The target is an anti-sigma factor antagonist from Actinomycetes: MSPLPIGSGTLREVDVPHDADPGDSAGPAAVPHCAVAESQLGDVRVLTVAGTVDVLTAPQLKAAIAAAAGSSPTAIVVDLTAVEFLASTGMGVLVEAHGQLAPAVRLVVVADGPATSRPLKLVGIANIIDLFSTLDEAVADITG

The starting binder is an antibody Fv: VH: QVQLQQSGAELVRPGTSVKISCKASGYTNTNILIGWVKQRPGHGLEWIGDIDLSDGDTNYNEKFKGKATLTADTSSSTAYMQLSSLTSEDSAVYFCATPYGPNVYWGQGTTLTVSS VL: DIQMTQSSSSFSVSLGDRTTITCKASEDIGNLYAWFQQKPGNAPRLLISGLFPSQTGVPSRFSGSGSGKDYTLSITSLQTEDVATYYCQQAKKSPWTFGGGTKLEIK

The predicted pose of the binder on its target:
Amino acid sequence: MSPLPIGSGTLREVDVPHDADPGDSAGPAAVPHCAVAESQLGDVRVLTVAGTVDVLTAPQLKAAIAAAAGSSPTAIVVDLTAVEFLASTGMGVLVEAHGQLAPAVRLVVVADGPATSRPLKLVGIANIIDLFSTLDEAVADITG
Amino acid sequence: QVQLQQSGAELVRPGTSVKISCKASGYTNTNILIGWVKQRPGHGLEWIGDIDLSDGDTNYNEKFKGKATLTADTSSSTAYMQLSSLTSEDSAVYFCATPYGPNVYWGQGTTLTVSS
Amino acid sequence: DIQMTQSSSSFSVSLGDRTTITCKASEDIGNLYAWFQQKPGNAPRLLISGLFPSQTGVPSRFSGSGSGKDYTLSITSLQTEDVATYYCQQAKKSPWTFGGGTKLEIK
């Protein structure tokens, strides 16, 4: 654990939903949403993630990684360049997925921004899951 | 094993500057952030800032902007912290530290004494 | 800034006893926390990380727990080598603040 944790990219835009009465503030007005699109480049599966990855949406990322792994690809690239907020629960999904997939399926991350790449470095994830600045770099590393 | 080796103790006059080094070794992954922490009796531990050894990108505690300047030499895996306009309030032990995987590695500390 | 409060500055505890050290955050920090041990003359050492709960080289008598704003470091069966100062730290929002420290002594 770093003494240098994630800043703005991890938190506070999350509001919170509750059990409760949706009508009130708990109504996730703006749907906190995470969009995950899968594409394929040869034996590599690319998951393009956009929006917010937090306690409410991290299950979508987890499910997408599991689905991509089902075809036994050489690697899965999680592209976070369009992610605006990455909470610790999203980071936990990446760590868990790496532990389940390695070494058979290589998991790598593409991130280049204060909401994603710096937080991943600060918590030490970038030292166990390869981090690339661009999708092209990641694909080149996998296929080269 | 990751190791951080800091430069030795410094005894300096008020109003001067000092530059403390932190050399990282024993790693293979180049995603290395070096953080700096001040420890003074009665004031606990304070995070000063961090620097990315790969590209020199810095992040500062607002409290230390203007006091501390972080730089790096990527080719020698060495981070530097310069402290300027020194006063007795700057007398402390300064640590560098780096997250690496699930752990955090610390340098041995550098004692700075600012004395008239 | 997120404040991290360790309400006890020191404890005296008998060898072999169980003790807990508490830390309260001024806002929810989830699992973005750490506990460090520091012995006199030495650098801090990571004991517990919320994000990476298992740490190599840390005796199993140390454990961490907590959620929201309330965090606890537990030491079971206290040993003489556990005499140290213990700091919590939050990893949620810059600046990465530490608690004031809790010094553990043997009585």

Numbering runs sequentially along each chain. Binder residues carry VH or VL, and the rest are the target's. The site is largely helical. VH meets the basic R118 and K121 and the stretch from L122 to N127, while VL reaches S88 and the hydrophobic V95, V123 and I128.

Every structure and outcome here comes from computation, with nothing measured. Each variant is built from, and compared with, the best design so far, the incumbent.

What do VH D50I and VH D52V do? These CDR-H2 aspartates form salt bridges with R118 and K121, respectively.

Result: The variant is predicted to bind far more weakly, and no reliable pose emerges. Hydrophobic side chains probably leave both basic residues without their charge partners.

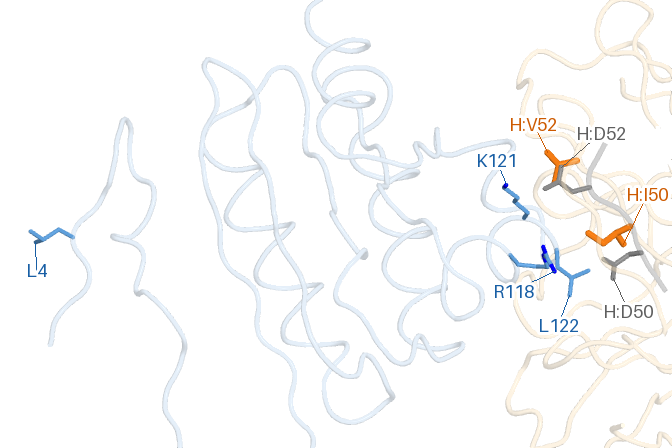
VH D50I and VH D52V near R118 and K121, with old side chains gray, new ones orange and target residues blue. Dashes in these pictures mark polar contacts in a single prediction; the description keeps to bonds found in a majority of the models.

How do VH G101Y and VL F52L fare? The CDR-H3 glycine hydrogen-bonds through its backbone to G124 and N127, and the CDR-L2 phenylalanine rests against V95 and I128.

Result: They are predicted to weaken binding greatly. In a shifted pose, the tyrosine covers V95 and I128 and keeps the G124 bond but loses the one to N127, while the leucine touches V123. The new ring may displace a good fit.

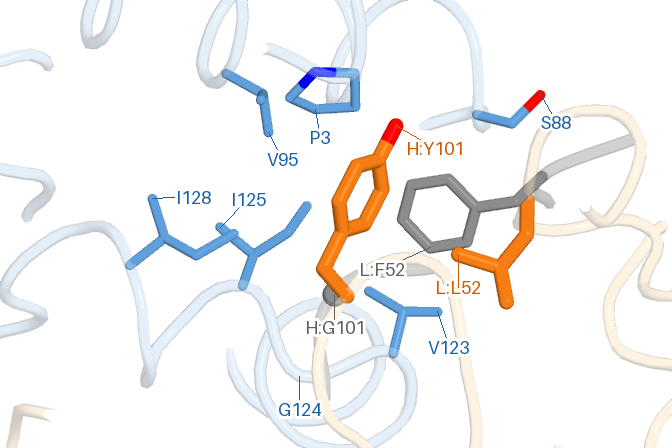
VH G101Y and VL F52L with V95, V123, G124 and I128, the old binder overlaid on the new pose.

What about VH N29W with VL L32I? The CDR-H1 asparagine hydrogen-bonds to N127 and the A126 backbone, and the CDR-L1 leucine lies against S88.

Result: This pair underperforms severely in silico, with no dependable pose. Tryptophan may be too bulky for this polar spot, although the isoleucine could also contribute.

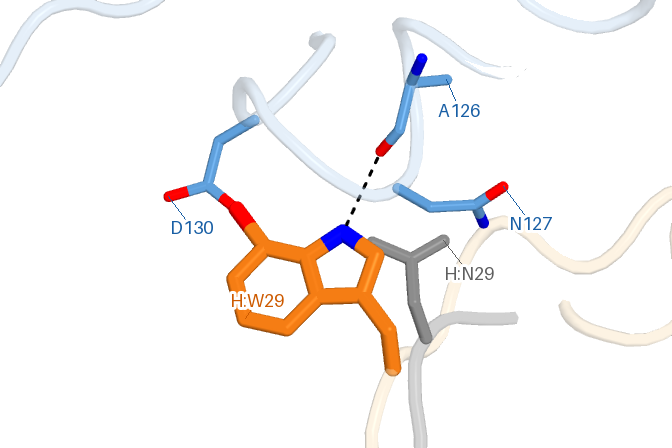
VH N29W beside A126, N127 and D130.

Now what of VH D50S and VH N59Y? The aspartate pairs with R118, which the asparagine only grazes.

Result: The edits are predicted to be strongly deleterious, and the pose is uncertain. Both variants that remove VH D50 fare badly, suggesting that its charge matters, though neither changes it alone.

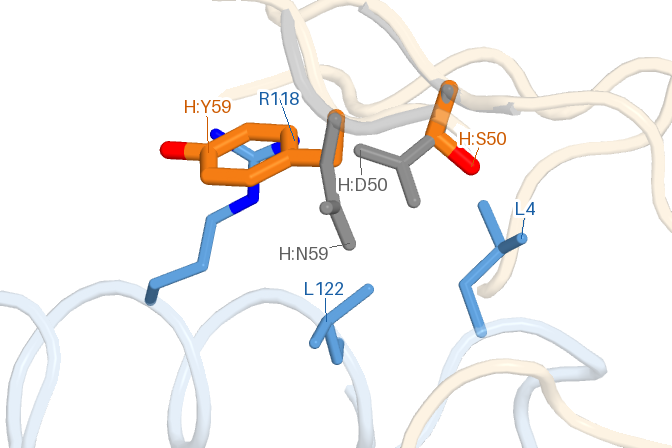
VH D50S and VH N59Y near R118, with the variant overlaid on the earlier pose.

What follows from VL L32G and VL F52W? The leucine contacts S88, and the phenylalanine V95 and I128.

Result: The variant is inferior by the score. Glycine merely brushes G7, while tryptophan moves onto G124 and I125 and hydrogen-bonds to the V123 backbone. The pose shifts, costing hydrogen bonds to S88 and N127, which the new contacts apparently cannot repay.

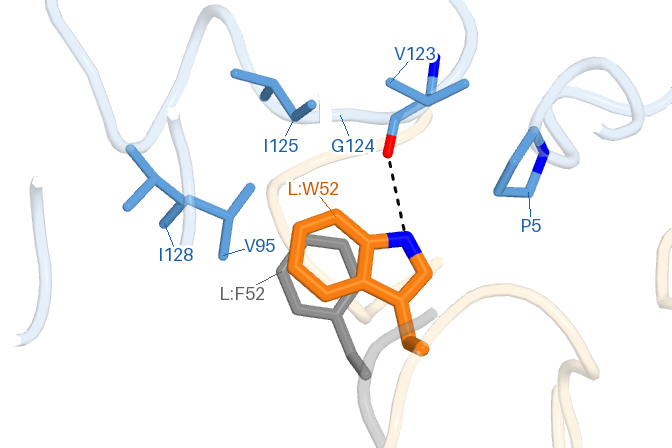
VL F52W among V95, V123, G124, I125 and I128.

How about VH N29S and VL K92H? The asparagine bonds to A126 and N127, and the CDR-L3 lysine hardly reaches I6.

Result: Predicted binding is essentially unchanged. The pose shifts and histidine makes no lasting contact. Serine gives up A126 but still bonds to N127, so a small polar residue seems sufficient here.

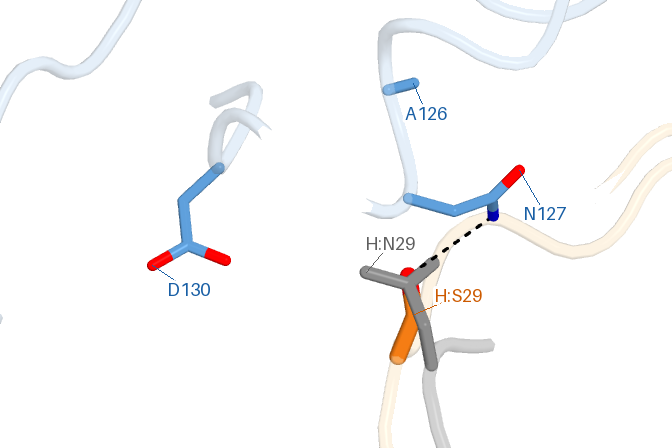
VH N29S beside A126 and N127.

What happens with VH Y100R and VH N103I in CDR-H3? The tyrosine leans on N127, and the asparagine has no stable contact.

Result: Binding is predicted to weaken. Arginine bonds to the L122 backbone, and isoleucine stays off the target. As the pose shifts, VH N29 and VH N31 lose their bonds to N127, a plausible cause.

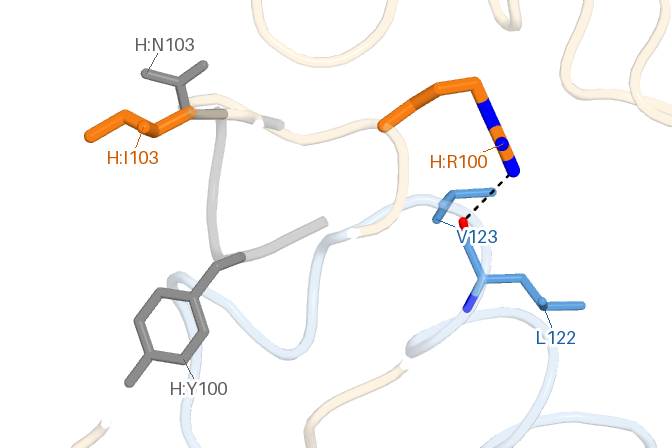
VH Y100R and VH N103I with L122 and V123, the old binder overlaid on the new pose.

Where do VL N31L and VL S94N lead? The CDR-L1 asparagine hydrogen-bonds to S88, while the CDR-L3 serine makes no consistent contact.

Result: The variant is predicted to bind more tightly and becomes the incumbent. Leucine packs against S88 and bonds to it through the backbone, while VL N94 remains unengaged. The pose shifts, and VL F52 gains I125. Added packing with a hydrogen bond preserved may explain the gain.

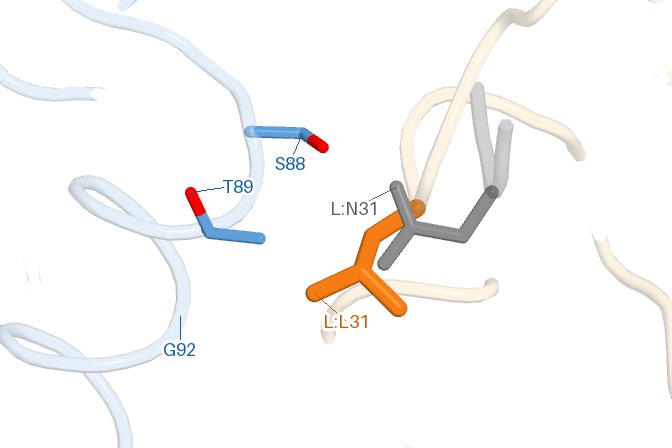
VL N31L beside S88, T89 and G92.

What do VH T30K in CDR-H1 and VL P95T in CDR-L3 bring? Neither original residue touches the target steadily.

Result: They are predicted to be beneficial, and both carry forward. Lysine stays out of contact and threonine only skims L122, but VL N94 now packs against R118 and P119, while VH L33 loses R118. Removing proline may let CDR-L3 settle differently, though the edits are not tested separately.

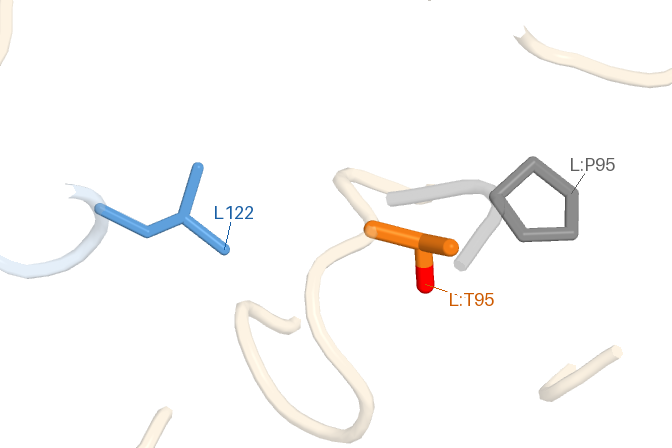
VL P95T near L122, the old binder overlaid on the new pose.

And if CDR-H3 takes VH P99L and VH P102T? The first proline sits against L122, and the second just reaches I128.

Result: The variant is far inferior by the score. Leucine contacts V123 and G124 and makes a backbone bond to N127, while threonine still only grazes I128. VH G101 loses its G124 bond and VH N29 loses N127, so the prolines may hold the loop in a useful shape.

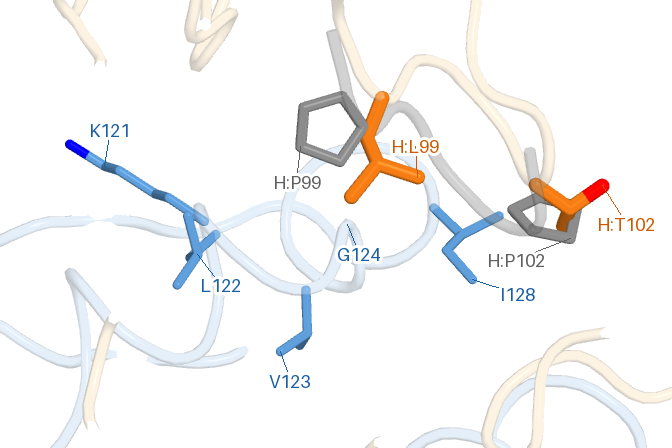
VH P99L and VH P102T with L122, V123, G124 and I128.

What comes of VL A91S and VL N94S? The alanine lightly touches L122 and V123. The asparagine bonds to the P114 backbone and packs against R118 and P119.

Result: The pair is predicted to be neutral, and the incumbent stays. VL S91 keeps the light contacts, and VL S94 packs against R118 with a backbone bond to it, perhaps offsetting the loss of P114 and P119.

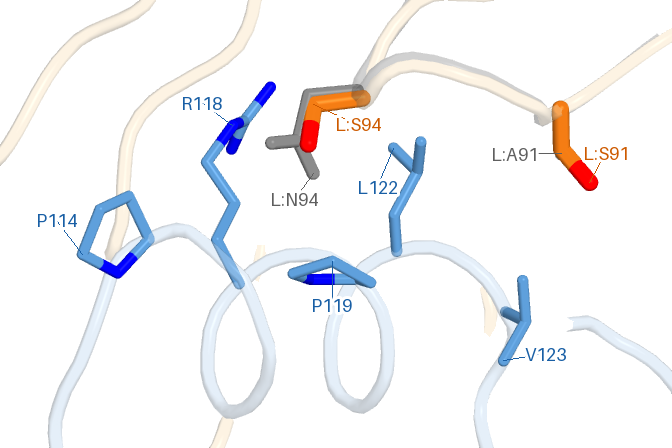
VL N94S and VL A91S with P114, R118, P119, L122 and V123.

How do VH N31S and VH D57Y compare? The CDR-H1 asparagine touches K121 and A126 and bonds through its backbone to N127. The CDR-H2 aspartate forms a salt bridge with R118.

Result: In silico, the variant performs about as well as the incumbent, which is retained. Serine keeps only the N127 bond, tyrosine has no steady contact, and VH N29 and VH G101 lose bonds to N127. New contacts to R118 from VH N59 and VL N94 may compensate, and VH D50 remains.

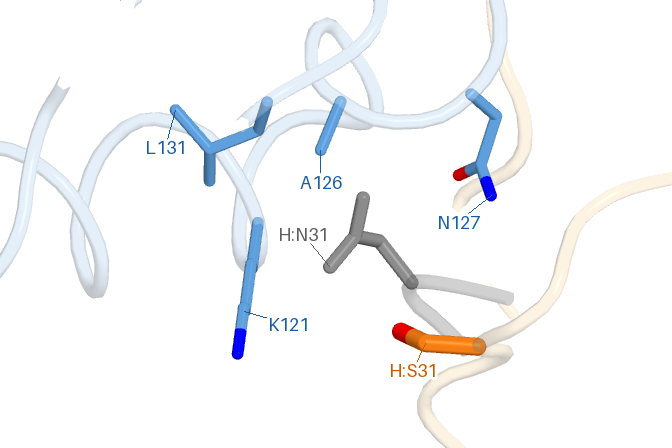
VH N31S near K121, A126 and N127.

What about VH N29S together with VH N31H? The first asparagine now bonds to A126, N127 and D130, and the second contacts K121, A126 and N127.

Result: The edits are predicted to strengthen binding and enter the incumbent. Both residues keep bonds to N127, and histidine packs against K121 and L131 and bonds to the L131 backbone. VH D55 gains a salt bridge with K121, and VH N59 meets R118. Histidine's reach is a plausible explanation, but it is never tested alone.

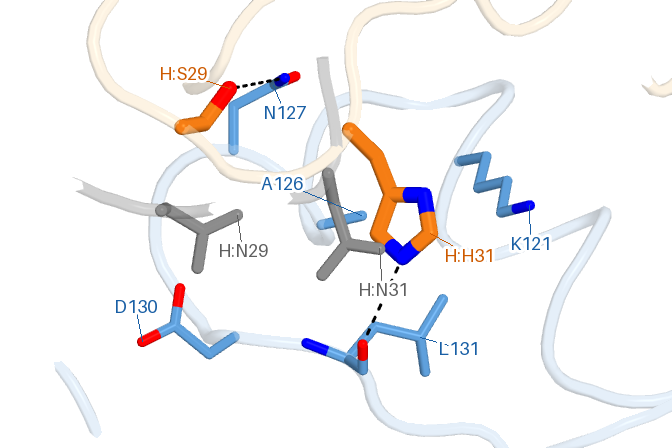
VH N31H and VH N29S with K121, N127 and L131.

What is the effect of VL I29V in CDR-L1 and VL P53S in CDR-L2? Neither starting residue holds a contact.

Result: Predicted binding hardly moves, so neither edit is kept. Valine brushes S88 and serine stays clear, as suits peripheral positions, although VH G101 loses its N127 bond.

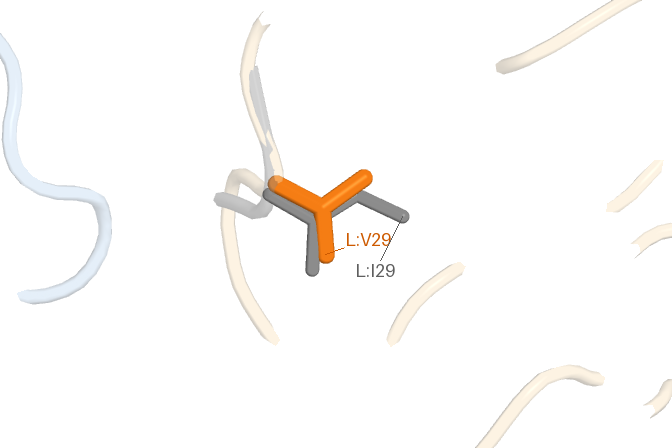
VL I29V, with no target residue near enough to be drawn.

How do VH Y100F and VL L32I perform? The tyrosine rests on N127, and the leucine on S88 and M91.

Result: The variant underperforms in silico. Phenylalanine still meets N127, while isoleucine trades M91 for V123. VH G101 loses its N127 bond and VL N94 loses P119, but variants predicted to be neutral show those losses too, so the contacts leave the drop unexplained.

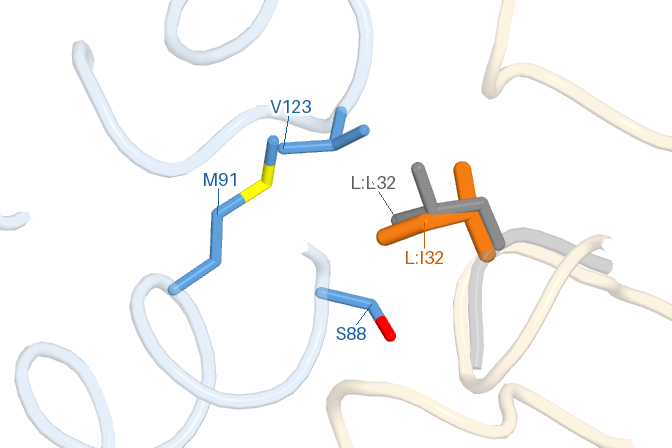
VL L32I with S88, M91 and V123.

The best design carries VH N29S, VH T30K, VH N31H, VL N31L, VL S94N and VL P95T. It is predicted to bind far more tightly than the start, with a confidently modelled interface: VH: QVQLQQSGAELVRPGTSVKISCKASGYTSKHILIGWVKQRPGHGLEWIGDIDLSDGDTNYNEKFKGKATLTADTSSSTAYMQLSSLTSEDSAVYFCATPYGPNVYWGQGTTLTVSS VL: DIQMTQSSSSFSVSLGDRTTITCKASEDIGLLYAWFQQKPGNAPRLLISGLFPSQTGVPSRFSGSGSGKDYTLSITSLQTEDVATYYCQQAKKNTWTFGGGTKLEIK

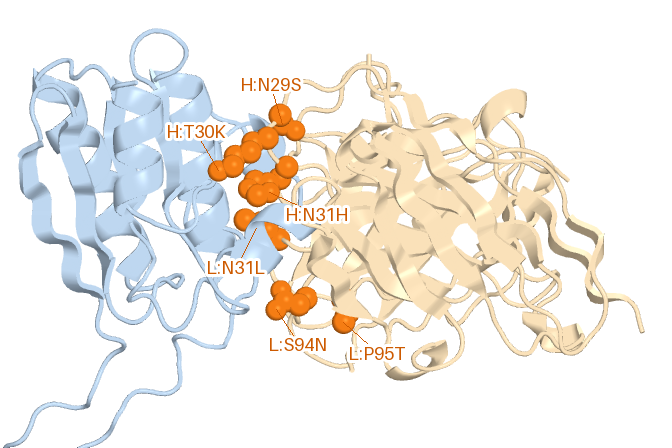
The final complex, with the target pale blue, the binder pale orange and changed side chains as orange spheres.

So what does this target want? The predictions favor acidic partners for R118 and K121, supplied by VH D50, VH D52 and VH D55, while VH D57 appears dispensable. Around N127 they favor a small polar residue at VH 29, tyrosine at VH 100 and histidine at VH 31, reaching to L131. Glycine at VH 101, flanked by prolines at VH 99 and VH 102, suits the backbone bond to G124. Leucines at VL 31 and VL 32 cover S88 and M91, and VL F52 fits V95 and I128.

Since every edit comes in a pair, the cautions are inferences. The predictions argue against removing VH D50, putting bulky rings at VH 29 or VH 101, replacing both CDR-H3 prolines, and changing VH Y100, VL L32 or VL F52, even to a close relative.